Student: What chemical problem does this site on the peptide methionine sulfoxide reductase MsrB pose?

Tutor: It is made largely of loops, with aromatic and sulfur-containing side chains interspersed among charged and polar groups. A binder has to cover oily surface without stranding those groups from water or another partner. All structures and binding effects here are computed, not measured.

Student: The target sequence is: MSEKAKTLEEWQQQLTPDQFYVCRLKGTEHPFSGKYYKVPDVAGIYHCVCCGAELFETSTQFEAGCGWPSFYQPIKANAVEEHEDNSHNMHRVEVVCAQCKAHLGHVFPDGPPPTGLRYCINSIAINFQEK

The starting minibinder, 72 residues long, is: DREKIVDEIIEYFFGSGIFASFRKKAKKYLMSYSDEELEKLRDKYEENKKNGEKPSKEDYDEHKDLYYPFSP

Here is the predicted structure of the unmutated complex.
Amino acid sequence: MSEKAKTLEEWQQQLTPDQFYVCRLKGTEHPFSGKYYKVPDVAGIYHCVCCGAELFETSTQFEAGCGWPSFYQPIKANAVEEHEDNSHNMHRVEVVCAQCKAHLGHVFPDGPPPTGLRYCINSIAINFQEK
Amino acid sequence: DREKIVDEIIEYFFGSGIFASFRKKAKKYLMSYSDEELEKLRDKYEENKKNGEKPSKEDYDEHKDLYYPFSP
Repeated sequence: MSEKAKTLEEWQQQLTPDQFYVCRLKGTEHPFSGKYYKVPDVAGIYHCVCCGAELFETSTQFEAGCGWPSFYQPIKANAVEEHEDNSHNMHRVEVVCAQCKAHLGHVFPDGPPPTGLRYCINSIAINFQEK
Repeated sequence: DREKIVDEIIEYFFGSGIFASFRKKAKKYLMSYSDEELEKLRDKYEENKKNGEKPSKEDYDEHKDLYYPFSP
């Protein structure tokens, strides 16, 4: 089925207020507020809460101890887009869903092998599906 | 002594499991506080710990500079 871009109003009607704030208005959930900051006991895939696209999987998840789900790479290279973000007097790299452009979080060069990257993702922006 | 207070505050907000570069920057941020500021902060959160309370959303919002550079 073809993916049509939804308006901001259509997203607001579909999403909970917190999902909308984070995914569409680029908000940030506070530490430890979501479900996924610990690696689950079972294998699975994290999907975009907005459009259902596959984004991350548990095999690349690690516990950073910072209160947000963390991954060292996306499930595949084109699952996300990365954009420079100079807001808040910081230089960071925003991570968005490649399919629907939902704000997911940021990626940092302070992660573990093999990539050295930490994709720091808002729990509210993803849904877990056990394999 | 100051370092111990700082470590206790970090542990209150994030537990003992945060990774080293995060801990280092959070510690640097808190070490910029005066002794009086650190003691007030510790005393506030020790009361919360005694009551079994974890940090509230408002507590995280008040101290966002502690973690915001690393946040999603």

Each round mutates the working design, initially this one. Is Phe13→Trp/Phe19→Lys/Pro72→Gly predicted to enhance binding?

Tutor: No, it reduces predicted binding. The mutations fall in the binder's first helix, a loop and its tail. Neither this variant nor the start can be placed reliably on the target, so contacts offer no explanation.

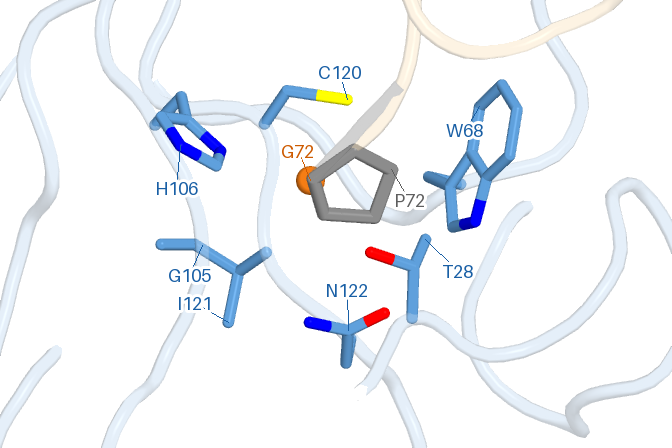
Pro72→Gly near target Thr28, Trp68 and Asn122, with the old side chain gray, the new orange and target residues blue. Here and below, any dashes link polar atoms that lie close in one sampled model; some don't hold up in repeat predictions, and the text doesn't count them.

Student: Does Phe13→Val alone outperform the working design in the predictions?

Tutor: No, it underperforms. The first helix trades an aromatic ring for a small branched group, and placement remains too uncertain to say why that hurts.

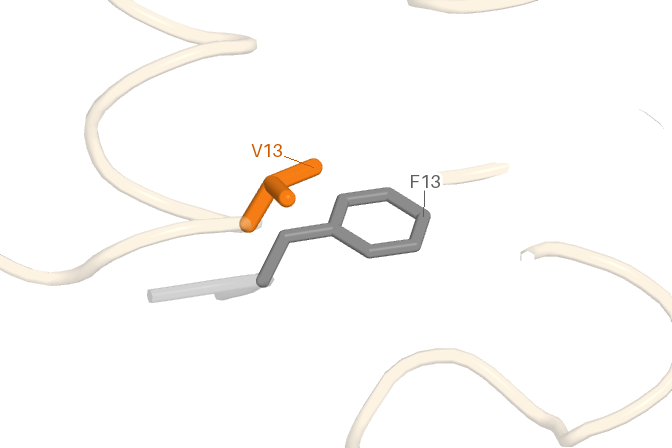
Phe13→Val, with no target residue close enough to draw.

Student: Is Phe19→Tyr expected to bind worse?

Tutor: No, they're comparable. A credible pose does emerge, with this loop residue against target Phe62 and Ala64 and a backbone hydrogen bond to Ala64. Still, we keep the starting design.

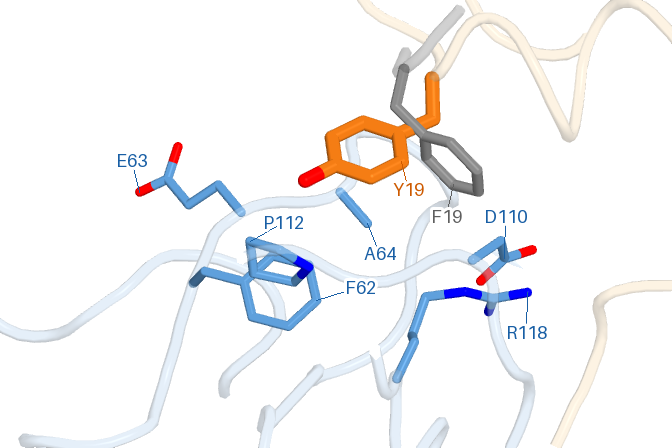
Phe19→Tyr beside target Phe62 and Ala64.

Student: True or false: Gly17→Ser/Ser21→Ala/Glu37→Lys strengthens predicted binding.

Tutor: False; it is essentially unchanged. These alterations to a loop and the second and third helices leave the pose unresolved, and we drop them.

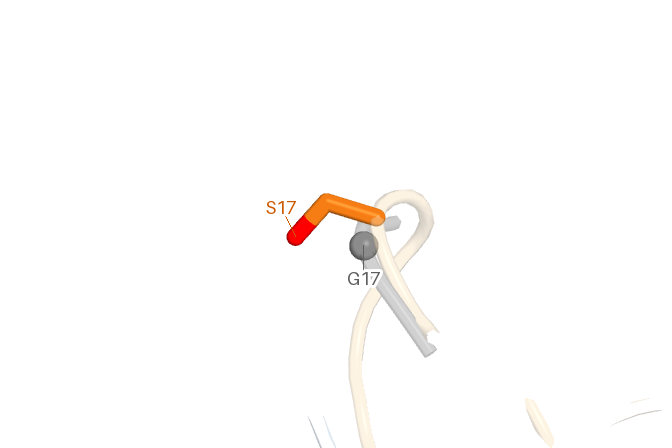
Gly17→Ser, with no target residue within drawing range.

Student: How would Ser21→Ala/Phe22→Val/Lys25→Arg change the modelled interaction?

Tutor: It would strengthen it, and this becomes the working design. The second helix now has a defined position: Ala21 rests against target Asp110, Val22 against target Arg118, and Arg25 forms a salt bridge with Asp110, despite the like charge of Arg118 nearby. Smaller side chains may let the helix approach while arginine reaches the carboxylate, but no single mutation can take the credit.

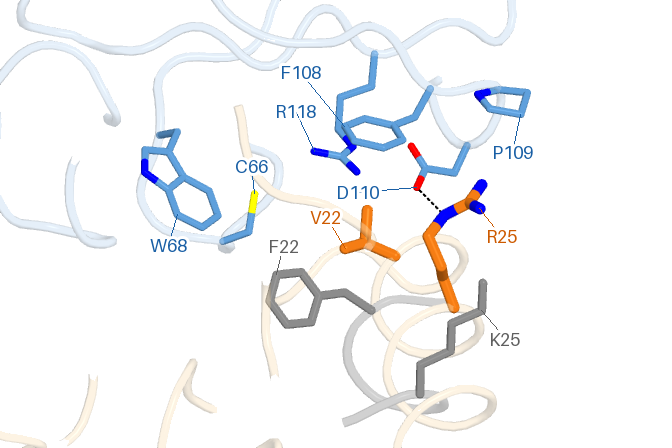
Phe22→Val/Lys25→Arg near target Phe108, Asp110 and Arg118.

Student: Does Lys57→Arg enhance predicted binding?

Tutor: No, it is unaltered, so lysine stays. Both long, positive side chains lean on target His30 from the fourth helix, and arginine finds no new partner.

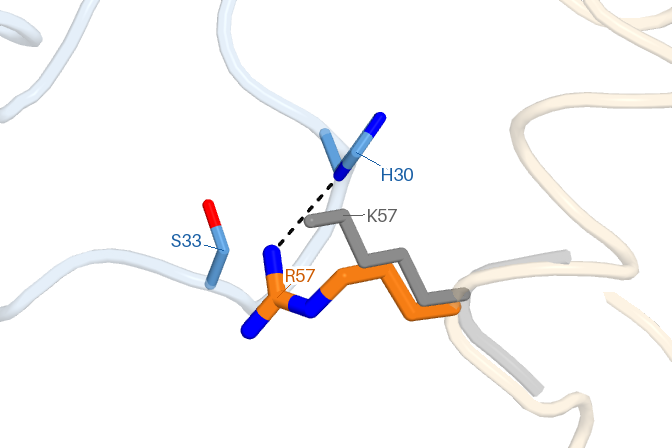
Lys57→Arg near target His30 and Ser33.

Student: Is Phe19→Met expected to outperform the working design?

Tutor: Yes, it outperforms, and we carry it forward. Methionine keeps phenylalanine's contacts with target Phe62, Ala64 and Gly111, plus the backbone hydrogen bond to Ala64, while giving up Pro112. A flexible hydrophobic chain may fit between these target loops more comfortably than a rigid ring.

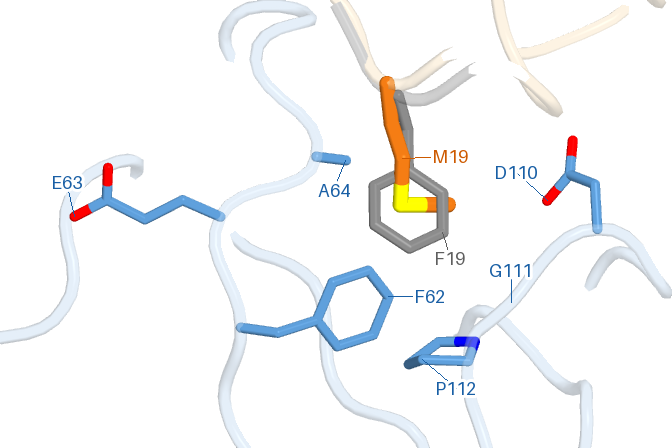
Phe19→Met among target Phe62, Ala64, Gly111 and Pro112.

Student: Is Met19→Ile/Asp61→Pro worse in the predictions?

Tutor: Yes, far worse, and the pose becomes unreliable. Isoleucine branches beside the backbone that bonds to target Ala64. Proline removes Asp61's hydrogen bond to target His30 and may distort the fourth helix. Either could be responsible.

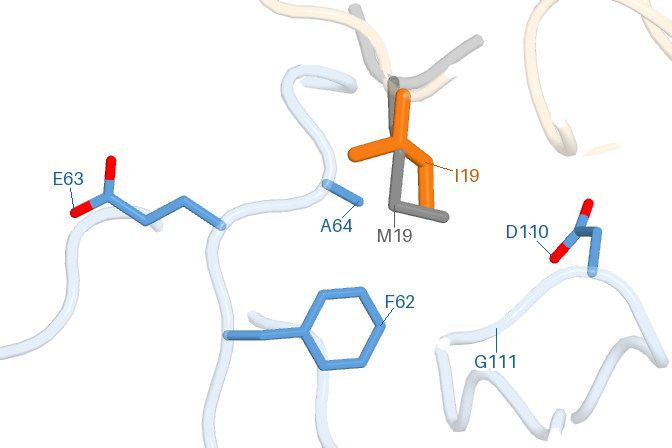
Met19→Ile near target Phe62, Ala64 and Gly111.

Student: True or false: Phe14→His/Arg25→Glu/Pro72→Leu strengthens modelled binding.

Tutor: False; it gets much weaker, with no dependable placement. In the working design, Phe14 on the first helix touches target Pro31, Arg25 lies against target Phe108 and pairs with Asp110, and terminal Pro72 nestles among target Thr28, Trp68, Cys120, Ile121 and Asn122. Glutamate should repel Asp110, but all three sites are disturbed together.

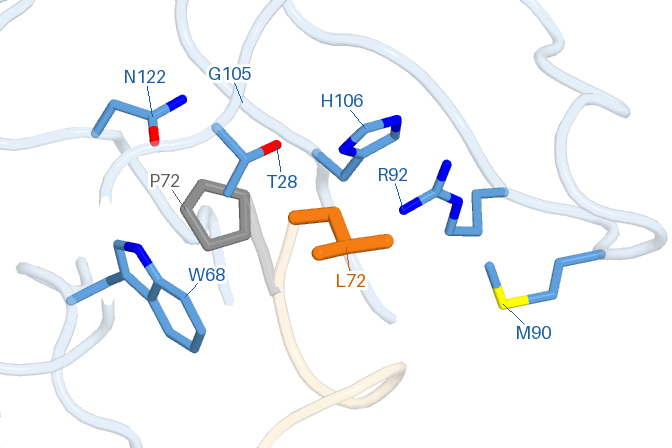
Pro72→Leu near target Thr28, Trp68 and Asn122.

Student: How would Phe14→Tyr/Met19→Ser change the predicted interaction?

Tutor: It would weaken it. Tyr14 leaves target Pro31 and merely grazes Phe32 and Gly65. Ser19 retains the contact and backbone bond with target Ala64 but loses Phe62 and Gly111. The reduced nonpolar contact probably outweighs a new hydrogen bond from binder Tyr68 to target His88.

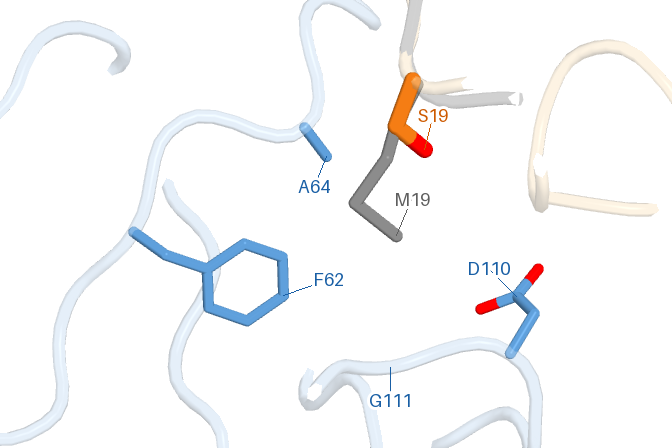
Met19→Ser near target Phe62, Ala64 and Gly111.

Student: Does Phe70→Tyr enhance computed binding?

Tutor: No, it reduces it. This tail residue still touches target Trp68 and hydrogen-bonds through its backbone to target Arg118, but loses Cys66, while binder Met19 loses target Gly111. The added hydroxyl may be awkward in these mostly nonpolar surroundings.

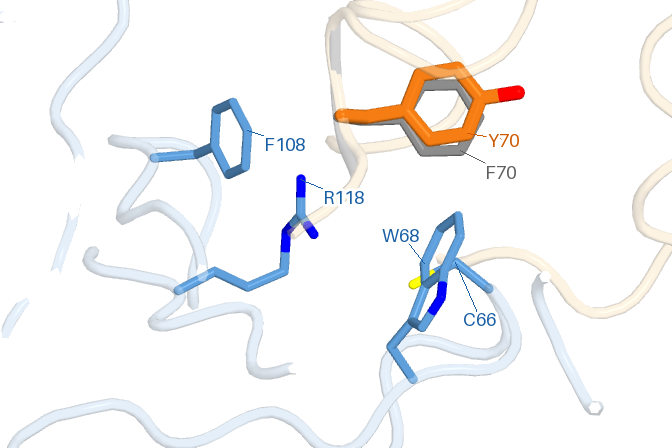
Phe70→Tyr among target Cys66, Trp68, Phe108 and Arg118.

Student: Is Phe14→Met/Met19→Pro/Lys57→Pro predicted to outperform the working design?

Tutor: No, it underperforms badly, and no trustworthy pose remains. The original residues meet target Pro31, the Ala64 loop and His30, respectively. Proline lacks an amide hydrogen and restricts the backbone, so it could upset the binder's loop or fourth helix, though the effects can't be separated.

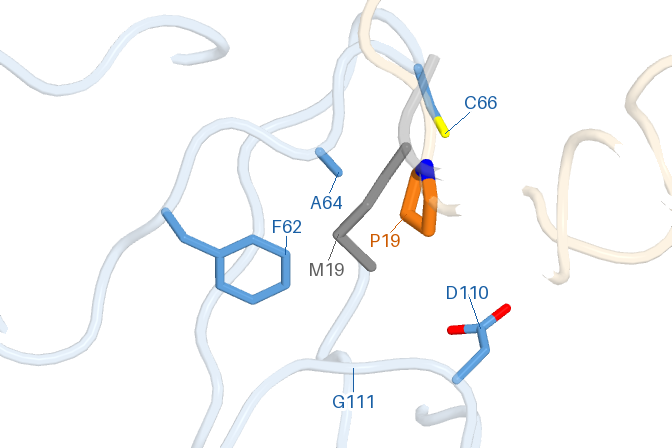
Met19→Pro near target Phe62, Ala64 and Cys66.

Student: Is Val22→Arg expected to be worse?

Tutor: Yes, far worse, and this mutation alone unsettles the pose. Valine sits against target Arg118, so arginine likely brings both crowding and charge repulsion.

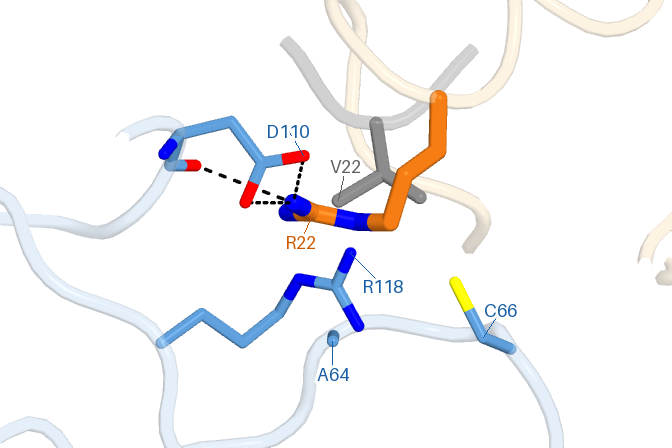
Val22→Arg near target Cys66, Asp110 and Arg118.

Student: True or false: Ala21→Phe/Arg25→Met/Tyr67→Thr strengthens predicted binding.

Tutor: False; it gets weaker. Phe21 reaches beyond target Asp110 to Ala64, Cys66 and Arg118, and binder Val22 gains Cys66. But Met25 has no salt bridge or lasting contact, and Thr67, in the fifth helix, keeps target Trp68 while losing Pro31. Binder Phe14, Ile18 and Met19 also lose contacts, suggesting that the added bulk doesn't repay losses elsewhere.

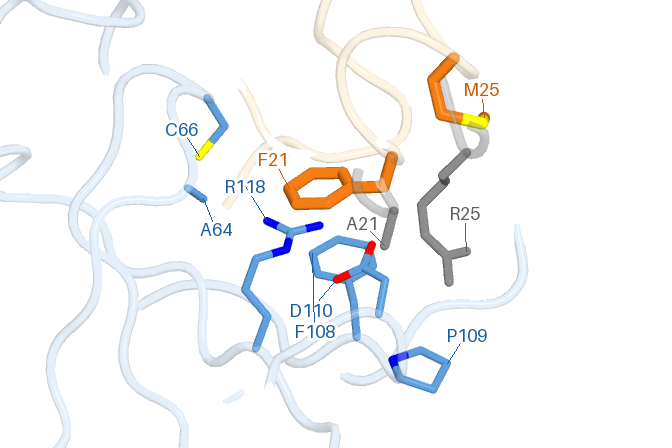
Ala21→Phe/Arg25→Met near target Ala64, Phe108, Asp110 and Arg118.

Student: How would Phe70→Ile change the modelled interaction?

Tutor: It would strengthen it, so Ile70 joins the working design. It keeps the contact with target Trp68 and the backbone bond to Arg118. It loses Cys66 just as tyrosine does, so that loss alone can't explain tyrosine's result. The contact partners don't distinguish the two, but a compact, nonpolar side chain may fit best.

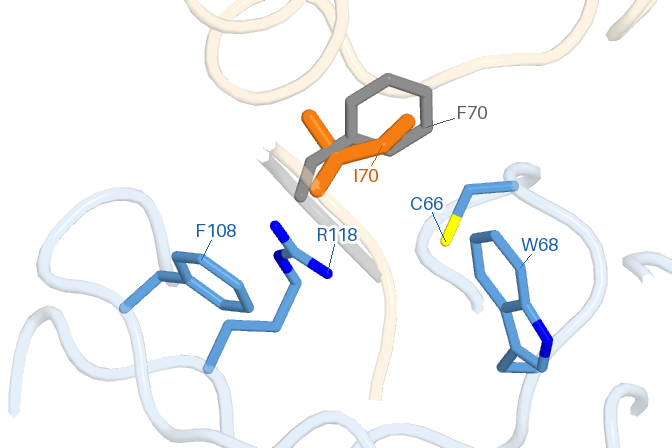
Phe70→Ile near target Cys66, Trp68 and Arg118.

Student: Does Tyr60→Leu/Pro69→Trp enhance predicted binding?

Tutor: No, it reduces it. Position 60, in the fourth helix, still meets target His30 and Pro31, and position 69 still meets target Met90. Unchanged partners leave the decline unexplained, although losing a flat ring or proline's rigidity might matter.

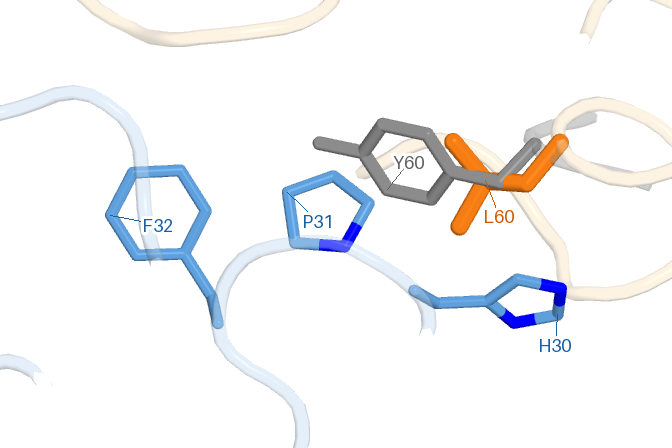
Tyr60→Leu beside target His30, Pro31 and Phe32.

Student: Is Lys57→Tyr/Pro72→Trp expected to outperform the working design?

Tutor: No, it underperforms by a wide margin. Tyr57 adds target Ser33 to His30. Trp72 keeps the backbone bond to target Thr28 and touches Thr28 and Trp68, but exchanges Cys120, Ile121 and Asn122 for His30 and Pro31. Elsewhere, binder Asp61 and Ser71 gain contacts while binder Tyr68 loses target Met90. Tryptophan may be too large for proline's recess, though it isn't tested alone.

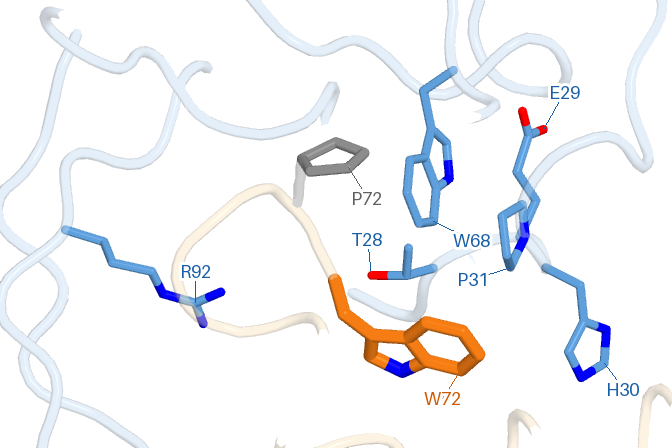
Pro72→Trp near target Thr28, His30, Pro31 and Trp68, with the old binder laid onto the new pose.

Student: Is Tyr68→Leu worse in the predictions?

Tutor: No, they're comparable, and tyrosine stays. From the fifth helix, leucine likewise touches target His88 and Met90 and keeps the backbone bond to Arg92, although binder Pro72 stops resting against target Thr28. The ring seems dispensable at this stage.

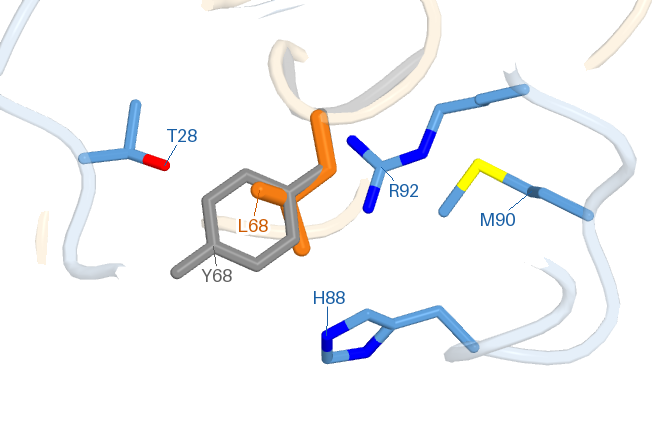
Tyr68→Leu near target His88, Met90 and Arg92.

Student: True or false: Tyr29→His/Lys54→Arg strengthens predicted binding.

Tutor: True, it improves, and we keep both. His29, in the second helix, touches target Met90 as tyrosine did, while loop residue Arg54 brushes target Phe32, where lysine had no stable contact. Binder Tyr68 gains hydrogen bonds to target Ser87, His88 and Arg92. The benefit may therefore be indirect, and can't be assigned to either mutation.

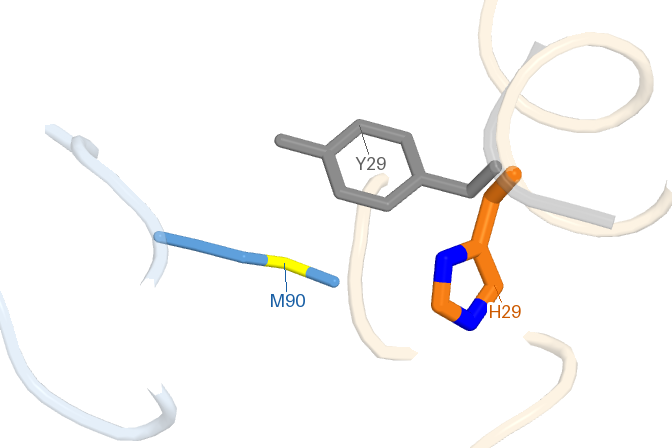
Tyr29→His beside target Met90.

Student: Which design comes out best overall?

Tutor: This last one, predicted to bind far better than the start and with a confidently modelled interface. It carries Phe19→Met/Ser21→Ala/Phe22→Val/Lys25→Arg/Tyr29→His/Lys54→Arg/Phe70→Ile.

Its sequence is: DREKIVDEIIEYFFGSGIMAAVRKRAKKHLMSYSDEELEKLRDKYEENKKNGERPSKEDYDEHKDLYYPISP

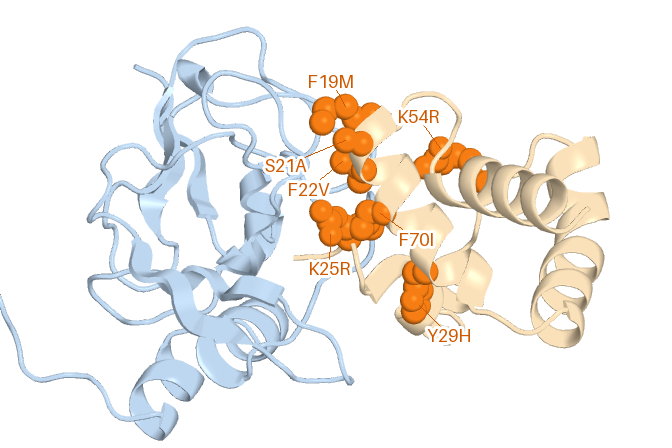
The final complex, with the target pale blue, the binder pale orange and side chains that differ from the start as orange spheres.

Student: So what does this target want from a binder?

Tutor: The predictions favor well-fitted nonpolar side chains around target Trp68 and its neighboring loops. Single mutations support flexible methionine at binder position 19, beside target Phe62 and Ala64, and compact isoleucine at 70, against Trp68. Both positions also make backbone hydrogen bonds.

On the second helix, they favor small, uncharged residues at 21 and 22, with Arg25 pairing with target Asp110. Binder Phe14, Tyr60 and Tyr67 cover target Pro31, Asp61 bonds to target His30, and Pro72 fills the recess by target Cys120, though these preferences rest on combined mutations. Binder Tyr68 supplies hydrogen bonds around target His88 in the design carrying His29 and Arg54.

The clearest things to avoid are arginine at 22, facing target Arg118, and tyrosine at 70. With less certainty, the predictions also discourage removing or reversing the charge at 25, enlarging residue 72, and putting proline at 19 or in the fourth helix.